User: The target, a tautomerase family protein, is: MPLVRIDLNEGRSVEDLQRLSRGIHDAILAEYGIPERDYFHILTEHPRGQIVAQDAGLGFERAGGVVLIQIFTQGGRTQEAKQRLFAAVADELSAAGVAGEDVFIGYVENGAGDWSFGFGRAQYITGELAVPKK
The starting nanobody is: QVQLAESGGGLVQAGGSLRLSCAASGRASFRYAAGWFRQAPGKERDFVAGISRKSGNTYYADSVKGRFTITRDNYKNTLYLQMDSLKPEDTAVYYCKGGEESSPLYTREDVWGQGTLVTVSS

A model of the two together, with the target as the first chain:
Amino acid sequence: MPLVRIDLNEGRSVEDLQRLSRGIHDAILAEYGIPERDYFHILTEHPRGQIVAQDAGLGFERAGGVVLIQIFTQGGRTQEAKQRLFAAVADELSAAGVAGEDVFIGYVENGAGDWSFGFGRAQYITGELAVPKK
Amino acid sequence: QVQLAESGGGLVQAGGSLRLSCAASGRASFRYAAGWFRQAPGKERDFVAGISRKSGNTYYADSVKGRFTITRDNYKNTLYLQMDSLKPEDTAVYYCKGGEESSPLYTREDVWGQGTLVTVSS
């Protein structure tokens, strides 16, 4: 399970947003082997001037094209797997038309028991759903 | 000396086909994420098609989906765009995008071609 929040500035078309979301999902599919329909994205467009994204020391300037990506998922993946995911997201998004400098990723871990997919049940605990392998 | 060279543009009737090629030379390559963009007169450069490095997934603008096909040949270091069922609104200068290996302190930088004109008459 990943829940993904995607925050970006207004100005992209619906088609661009859908392609961007698909690119992120394709990267997660390729690296984490989740079920194809384990696809939960929230895209939020912001008025210009409300996202502040500068530079922590990489030596470049961000224009208004930054895509802030928060990936919420259960722990258990290695640092190497997370690094492969970050690279895969940037690669798929580049192929989907998003420059690599615009791809910003935060990764937030919880536990397998911290998910309810619906019906008020924790399906990874009840066994109704299997926790994806790495 | 990093270069991308597009070819295959020209004048074609609506409903016709063209195949664009983009040859990479020097330090330019298509072994990374690569794509095609286009710019119509008086408009900004728009995404047309892309292909990812690892998975080989392809992405298309909705306006060309089902009509255009991106492929690459890493042996020939060449990117292709097959354009079928062309419409007058496909008229634009088409640019290819590839990658270049930069210094160890940087990831690959985007490299752009000079552009090739495609004109679709009604």
């Amino acid at each position: 399970m990943p829940l993904v929040r995607i925050d970006l500035n207004e100005g992209r078309s619906v088609e661009d947003l859908q392609r961007l979301s698909r690119g992120i999902h394709d990267a997660i599919l390729a690296e984490y082997g989740i079920p194809e329909r384990d696809y939960f994205h929230i895209l939020t467009e912001h008025p210009r001037g409300q996202i502040v994204a500068q530079d922590a020391g990489l030596g470049f300037e961000r224009a208004g094209g930054v895509v802030l990506i928060q990936i919420f998922t259960q722990g258990g993946r290695t640092q190497e797997a997370k690094q492969r995911l970050f690279a895969a997201v940037a690669d798929e998004l580049s192929a989907a038309g998003v420059a690599g400098e615009d791809v910003f990723i935060g990764y937030v871990e919880n536990g397998a028991g911290d998910w309810s997919f619906g019906f008020g049940r924790a399906q990874y605990i009840t066994g109704e759903l299997a926790v994806p392998k790495k | 000396q990093v270069q991308l060279a597009e070819s295959g543009g020209g004048l074609v009737q609506a409903g016709g086909s063209l195949r664009l090629s983009c040859a990479a030379s020097g330090r330019a390559s298509f072994r990374y994420a690569a794509g095609w963009f286009r710019q119509a007169p008086g408009k900004e450069r728009d995404f047309v098609a892309g292909i990812s490095r690892k998975s080989g997934n392809t992405y298309y603008a909705d306006s060309v989906k089902g009509r255009f096909t991106i492929t690459r040949d890493n042996y020939k270091n060449t990117l292709y765009l097959q354009m079928d069922s062309l419409k007058p609104e496909d008229t634009a200068v088409y640019y290819c995008k590839g990658g270049e290996e930069s210094s160890p302190l940087y990831t690959r930088e985007d490299v752009w071609g000079q552009g090739t004109l495609v004109t679709v008459s009604s």
Where is the site?

Expert: It is mostly helical, spanning target E15 to E31 and E80 to G97, with acidic D26, E31, D91 and E92 and small, nonpolar A95 and A96. Numbering is sequential along each chain, not an antibody scheme. All structures and binding outcomes here are computer predictions, not measurements.

User: Round 1 mutates the binder's CDR2 with I51F. I51 only grazes target A95. Would the variant outcompete the incumbent, the best design so far?

Expert: No, it is predicted to lose badly. No reliable pose emerges, perhaps because the bulky ring distorts the base of CDR2.

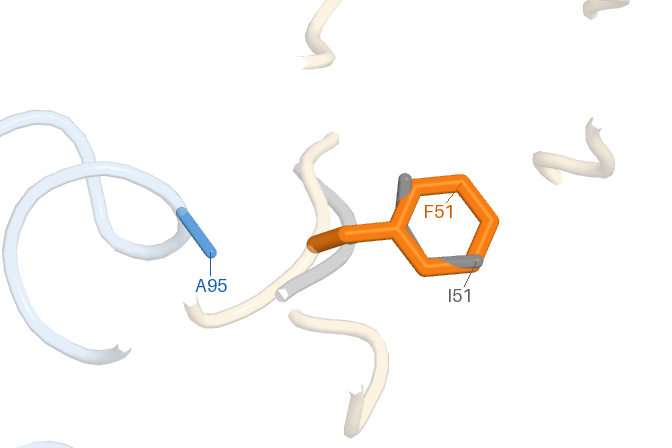
I51F on the earlier pose near target A95, with old side chain gray, new orange and target residues blue. Throughout, dashed lines are the polar contacts of just the one model drawn; some don't hold up in repeat predictions, and the text doesn't count them.

User: N57, in CDR2, hydrogen-bonds to target E92. Might N57R bind more poorly?

Expert: Yes, much poorer binding is expected. The arginine forms a salt bridge with target D26 but meets like-charged target R22, and both it and binder Y59 lack the former bonds to E92. Those probably matter more than the new bridge.

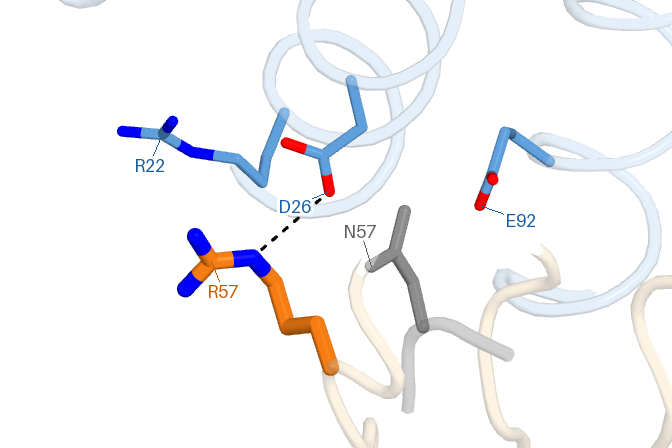
N57R with target R22, D26 and E92.

User: A33, in CDR1, rests against target D91, S94 and A95, while K54, in CDR2, brushes target E31 and D91. What's the outcome of A33V with K54E?

Expert: A large predicted reduction. The pose shifts, V33 scarcely reaches the target, and binder N57 and Y59 lose their bonds to target E92. E54 lands beside acidic target E31 and E92. Crowding, repulsion or both could be responsible.

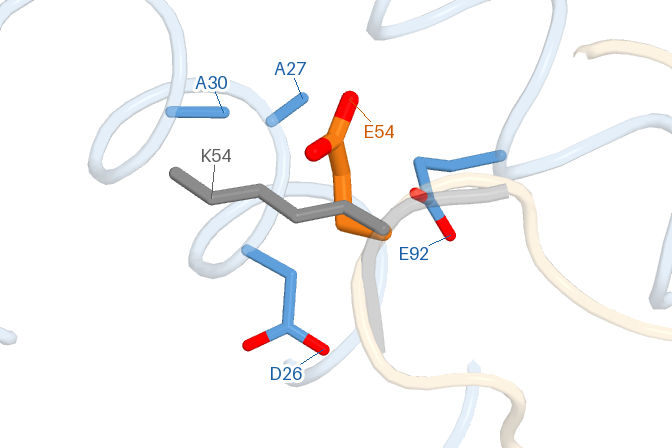
K54E in the new pose, with target D26, A27, A30 and E92.

User: Next, K54Y with Y59K. K54 has those light contacts; Y59, in CDR2, lies against target R19, R22, G23, A95 and A96 and hydrogen-bonds to D26 and E92. Is binding preserved?

Expert: No, predicted binding falls sharply, with no dependable pose. Losing such a well-connected ring is a plausible cause, but the two mutations can't be separated.

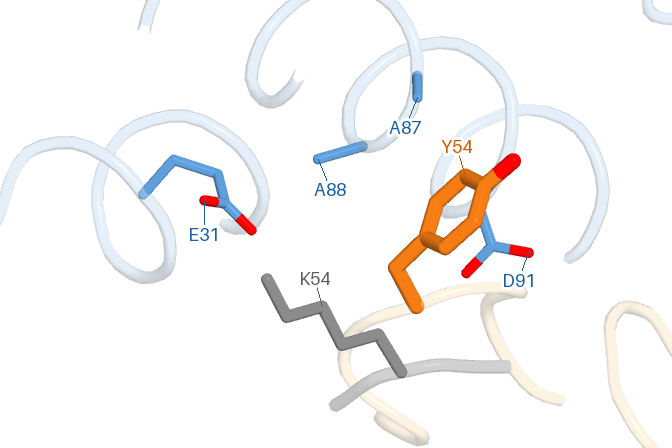
K54Y on the earlier pose, with target E31, A87, A88 and D91.

User: Do I51R and Y59L, replacing that same ring and the isoleucine near target A95, render the binder less effective?

Expert: Yes, far less effective in the prediction, and no pose is trustworthy. Leucine cannot make tyrosine's side-chain hydrogen bonds, and arginine may fit poorly at 51.

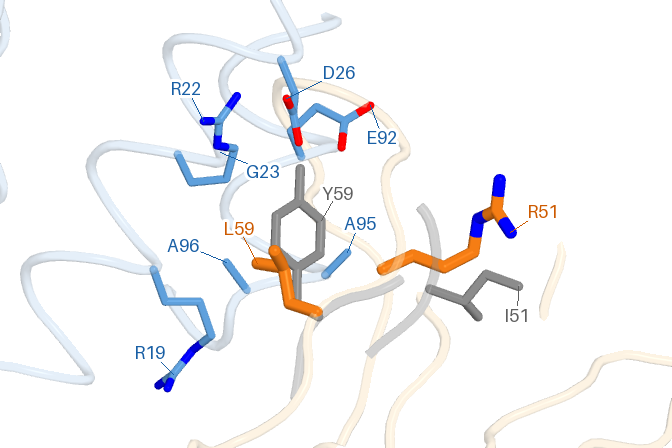
Y59L and I51R on the earlier pose, with target R19, D26, E92 and A95.

User: R108, in CDR3, has no lasting target contact. Claim: R108Y and the incumbent bind about equally. True or false?

Expert: False; the variant is predicted to bind better and becomes the incumbent. Y108 hydrogen-bonds to target D91, and binder Y106 now leans on target R84. The stiffer tyrosine probably presents its donor to D91 more steadily than arginine can.

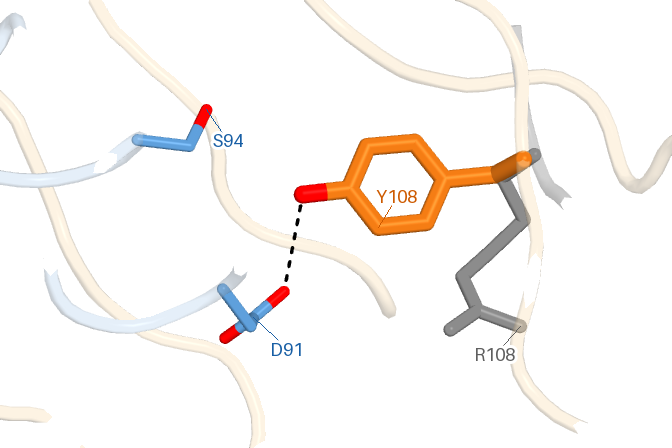
R108Y in the new pose, with target D91 and S94.

User: In this incumbent, K54 forms a salt bridge with target E31. Would K54R outcompete it?

Expert: Plausibly not; they look evenly matched in the prediction, so K54 stays. Arginine makes the same bridge, suggesting that either positive side chain serves.

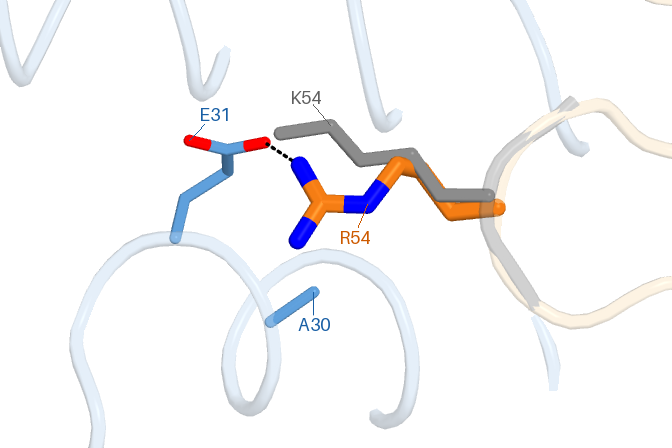
K54R with target A30 and E31.

User: Y59 now contacts target R19, A95 and A96 and hydrogen-bonds to E92. Might Y59Q bind more poorly?

Expert: Yes, far poorer binding is expected, with no convincing pose. Glutamine can donate hydrogen bonds but probably cannot replace the ring's broad packing surface.

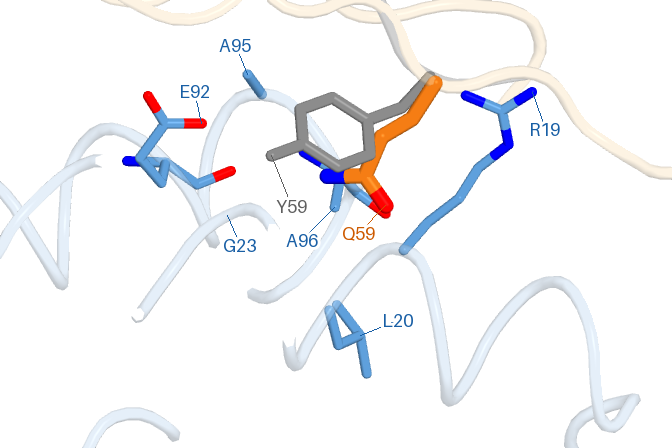
Y59Q on the earlier pose, with target R19, E92, A95 and A96.

User: In CDR2, S52 hydrogen-bonds to target E92, and R53 makes a backbone hydrogen bond with target D91. What's the outcome of S52L with R53K?

Expert: A steep predicted reduction, without a credible pose. Leucine adds bulk and removes a hydroxyl beside an acid, making it the likelier culprit, though neither mutation is isolated.

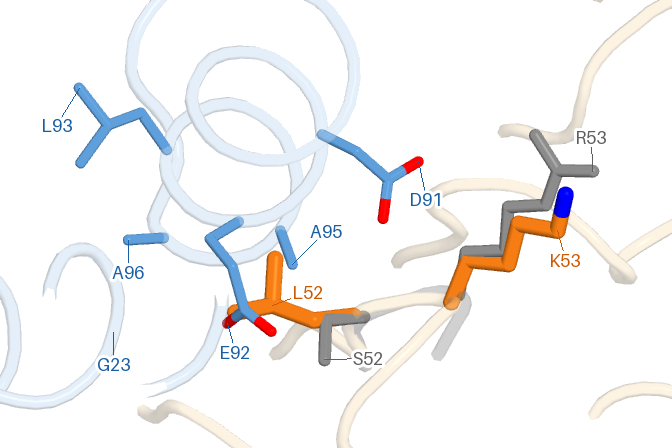
S52L and R53K on the earlier pose, with target D91, E92 and A95.

User: T107, in CDR3, makes no steady target contact. Is binding preserved in T107G?

Expert: No, predicted binding is reduced. G107 makes no steady contact either. Binder S55 loses its bond to target E92 and binder K65 its bridge to target D16, although Y59 gains a bond to target D26. Glycine may loosen CDR3, affecting the interface indirectly.

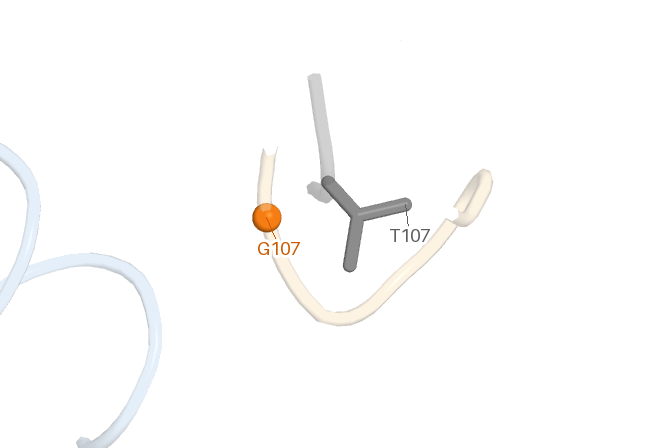
T107G, with no target residue close enough to draw.

User: Does S52T alone, at the serine bonded to target E92, render the binder less effective?

Expert: Yes, much less effective by prediction, and no reliable pose is found. Threonine keeps the hydroxyl, so the position seems too tight for even an extra methyl.

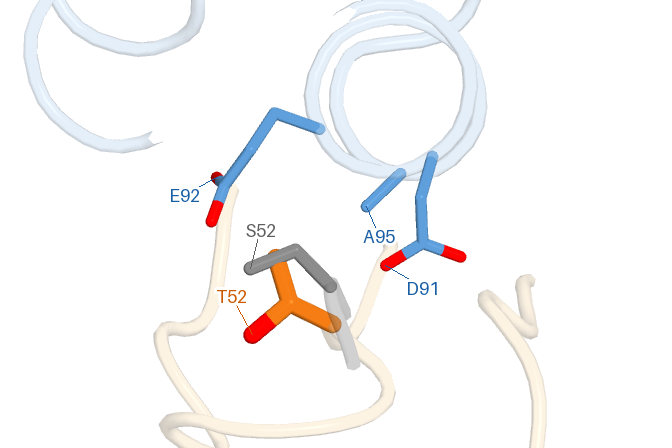
S52T with target D91, E92 and A95.

User: K54 bridges to target E31, and E109, in CDR3, has no steady contact. Claim: K54R with E109Y binds about as well as the incumbent. True or false?

Expert: False; it is predicted to bind far worse. R54 keeps the bridge and Y109 stays off the target, but binder S52 loses target E92. Since K54R alone is neutral, E109Y is implicated, by itself or in combination, perhaps through loop shape.

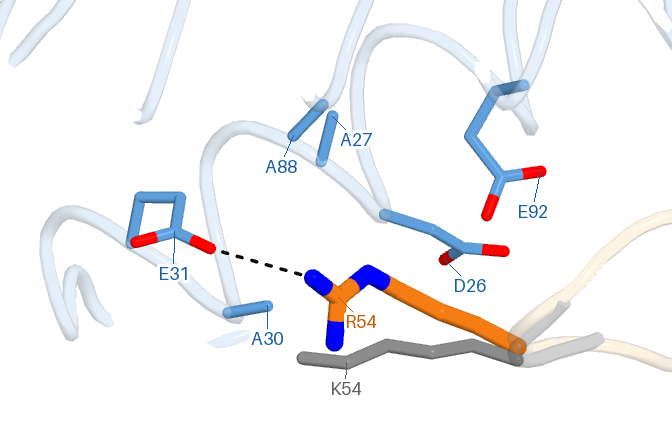
K54R in the new pose, with target A30, E31 and E92.

User: S102, in CDR3, has no steady contact, and Y108 hydrogen-bonds to target D91. Would S102T with Y108R outcompete the incumbent?

Expert: No, it is predicted to lose. Neither new residue holds on to the target. Losing the D91 bond fits round 6, although S102T may contribute.

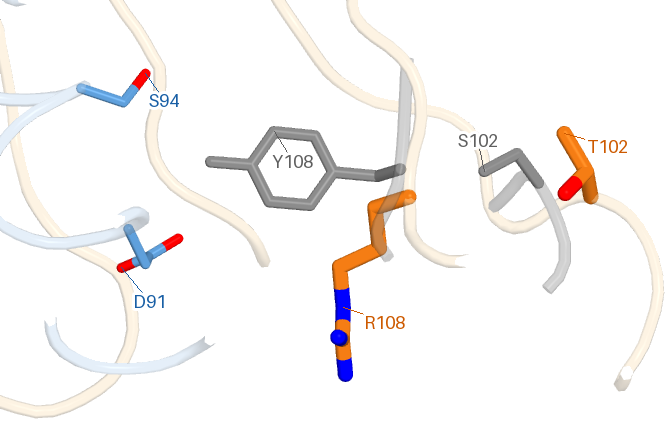
Y108R and S102T, with target D91 and S94.

User: Binder R31, in CDR1, has no steady contact, and R53 has its backbone bond with target D91. Might R31T with R53G bind more poorly?

Expert: No; it is expected to bind better, and it becomes the incumbent. G53 keeps the backbone bond and T31 adds no steady contact. The contacts don't explain the gain, and neither mutation can be credited alone.

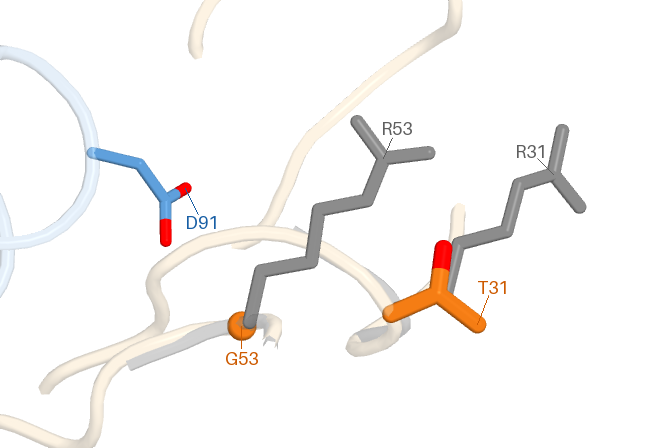
R53G and R31T, with target D91.

User: A33 sits against target D91, S94 and A95, with a backbone bond to D91, and I51 skims A95. What's the outcome of A33G with I51T?

Expert: A predicted reduction. G33 makes backbone bonds with target D91 and S94 but loses the packing, T51 still skims A95, and binder Y108 loses its D91 bond. Alanine's methyl may fill a useful space, though I51T could share the blame.

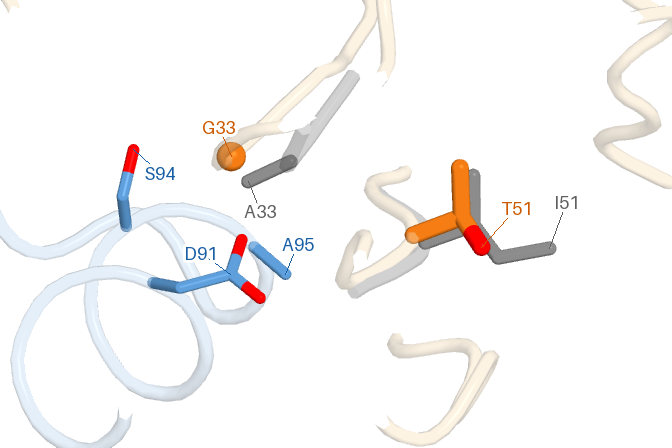
A33G and I51T, with target D91, S94 and A95.

User: G50, in CDR2, lightly touches target A95. Is binding preserved in G50E?

Expert: No, predicted binding drops greatly, leaving no dependable pose. There is probably no room for a charged side chain against this nonpolar spot.

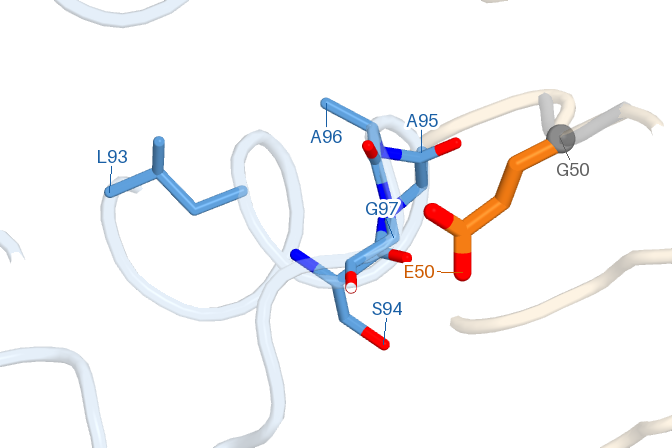
G50E on the earlier pose, with target L93 through G97.

User: Y59 still covers target R19, A95 and A96 and bonds to E92. Does Y59N render the binder less effective?

Expert: Yes, less effective in the prediction. N59 contacts both alanines and bonds to the backbone of A95, but loses R19 and E92. It is probably too short to span the patch.

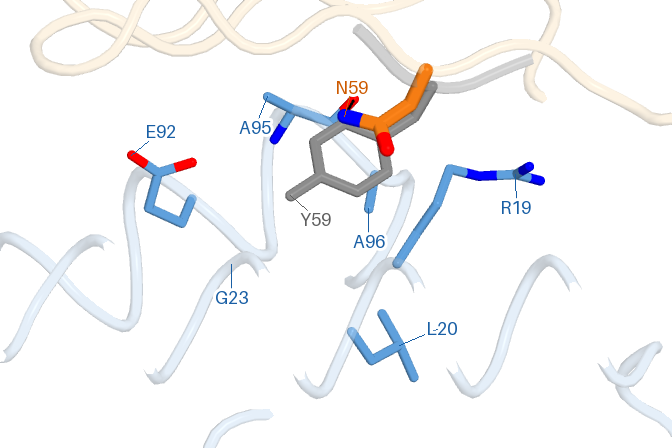
Y59N with target R19, E92, A95 and A96.

User: Y59V replaces that same tyrosine, and L105I changes a CDR3 leucine that grazes target Q83. Claim: this double variant and the incumbent bind about equally. True or false?

Expert: False; far worse binding is predicted, with no convincing pose. Valine lacks both ring and hydroxyl, and the loss fits the other replacements at 59, though L105I is not tested alone.

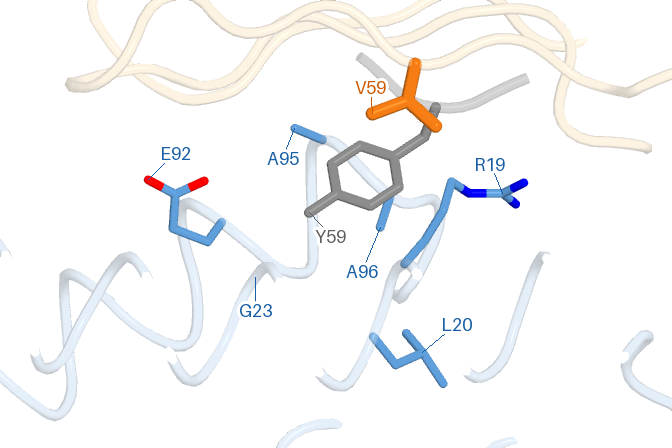
Y59V with target R19, E92, A95 and A96.

User: Which design is best overall?

Expert: The one carrying R31T, R53G and R108Y, predicted to bind far better than the start, with a confidently modelled interface. Its sequence is: QVQLAESGGGLVQAGGSLRLSCAASGRASFTYAAGWFRQAPGKERDFVAGISGKSGNTYYADSVKGRFTITRDNYKNTLYLQMDSLKPEDTAVYYCKGGEESSPLYTYEDVWGQGTLVTVSS

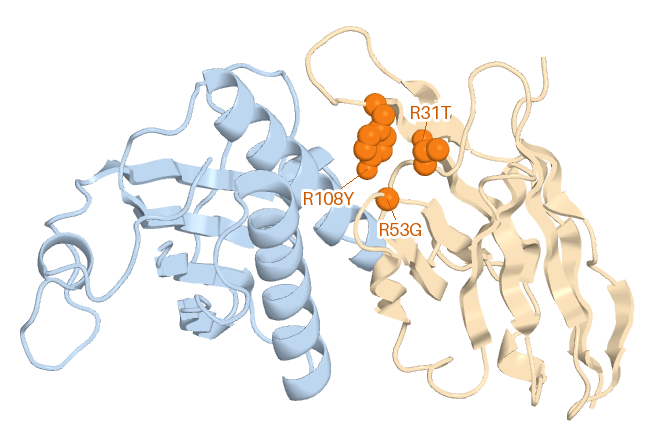
The final complex, target pale blue and binder pale orange, with side chains that differ from the start as orange spheres.

User: What does this target want from a binder?

Expert: The predictions favor hydrogen bonds to its acids and a close fit over its alanines. Binder S52, S55, N57 and Y59 converge on target E92, while Y108 and the backbones of A33 and G53 engage target D91. Tyrosine is favored at 108 and at 59, where it also covers target R19, A95 and A96. Small residues suit 33, 50 and 52, and lysine or arginine at 54 pairs with target E31.

Further contacts, never mutated here, come from binder F47 on target A95 to G97, K65 with target E15 and D16, K97 with target S94, and Y106 with target E80 and R84.

The predictions argue against added bulk at binder positions 50 to 52, arginine at 57, and any tried replacement of Y59. They also caution against treating CDR3 residues such as T107 and E109 as free to change just because they lack target contacts.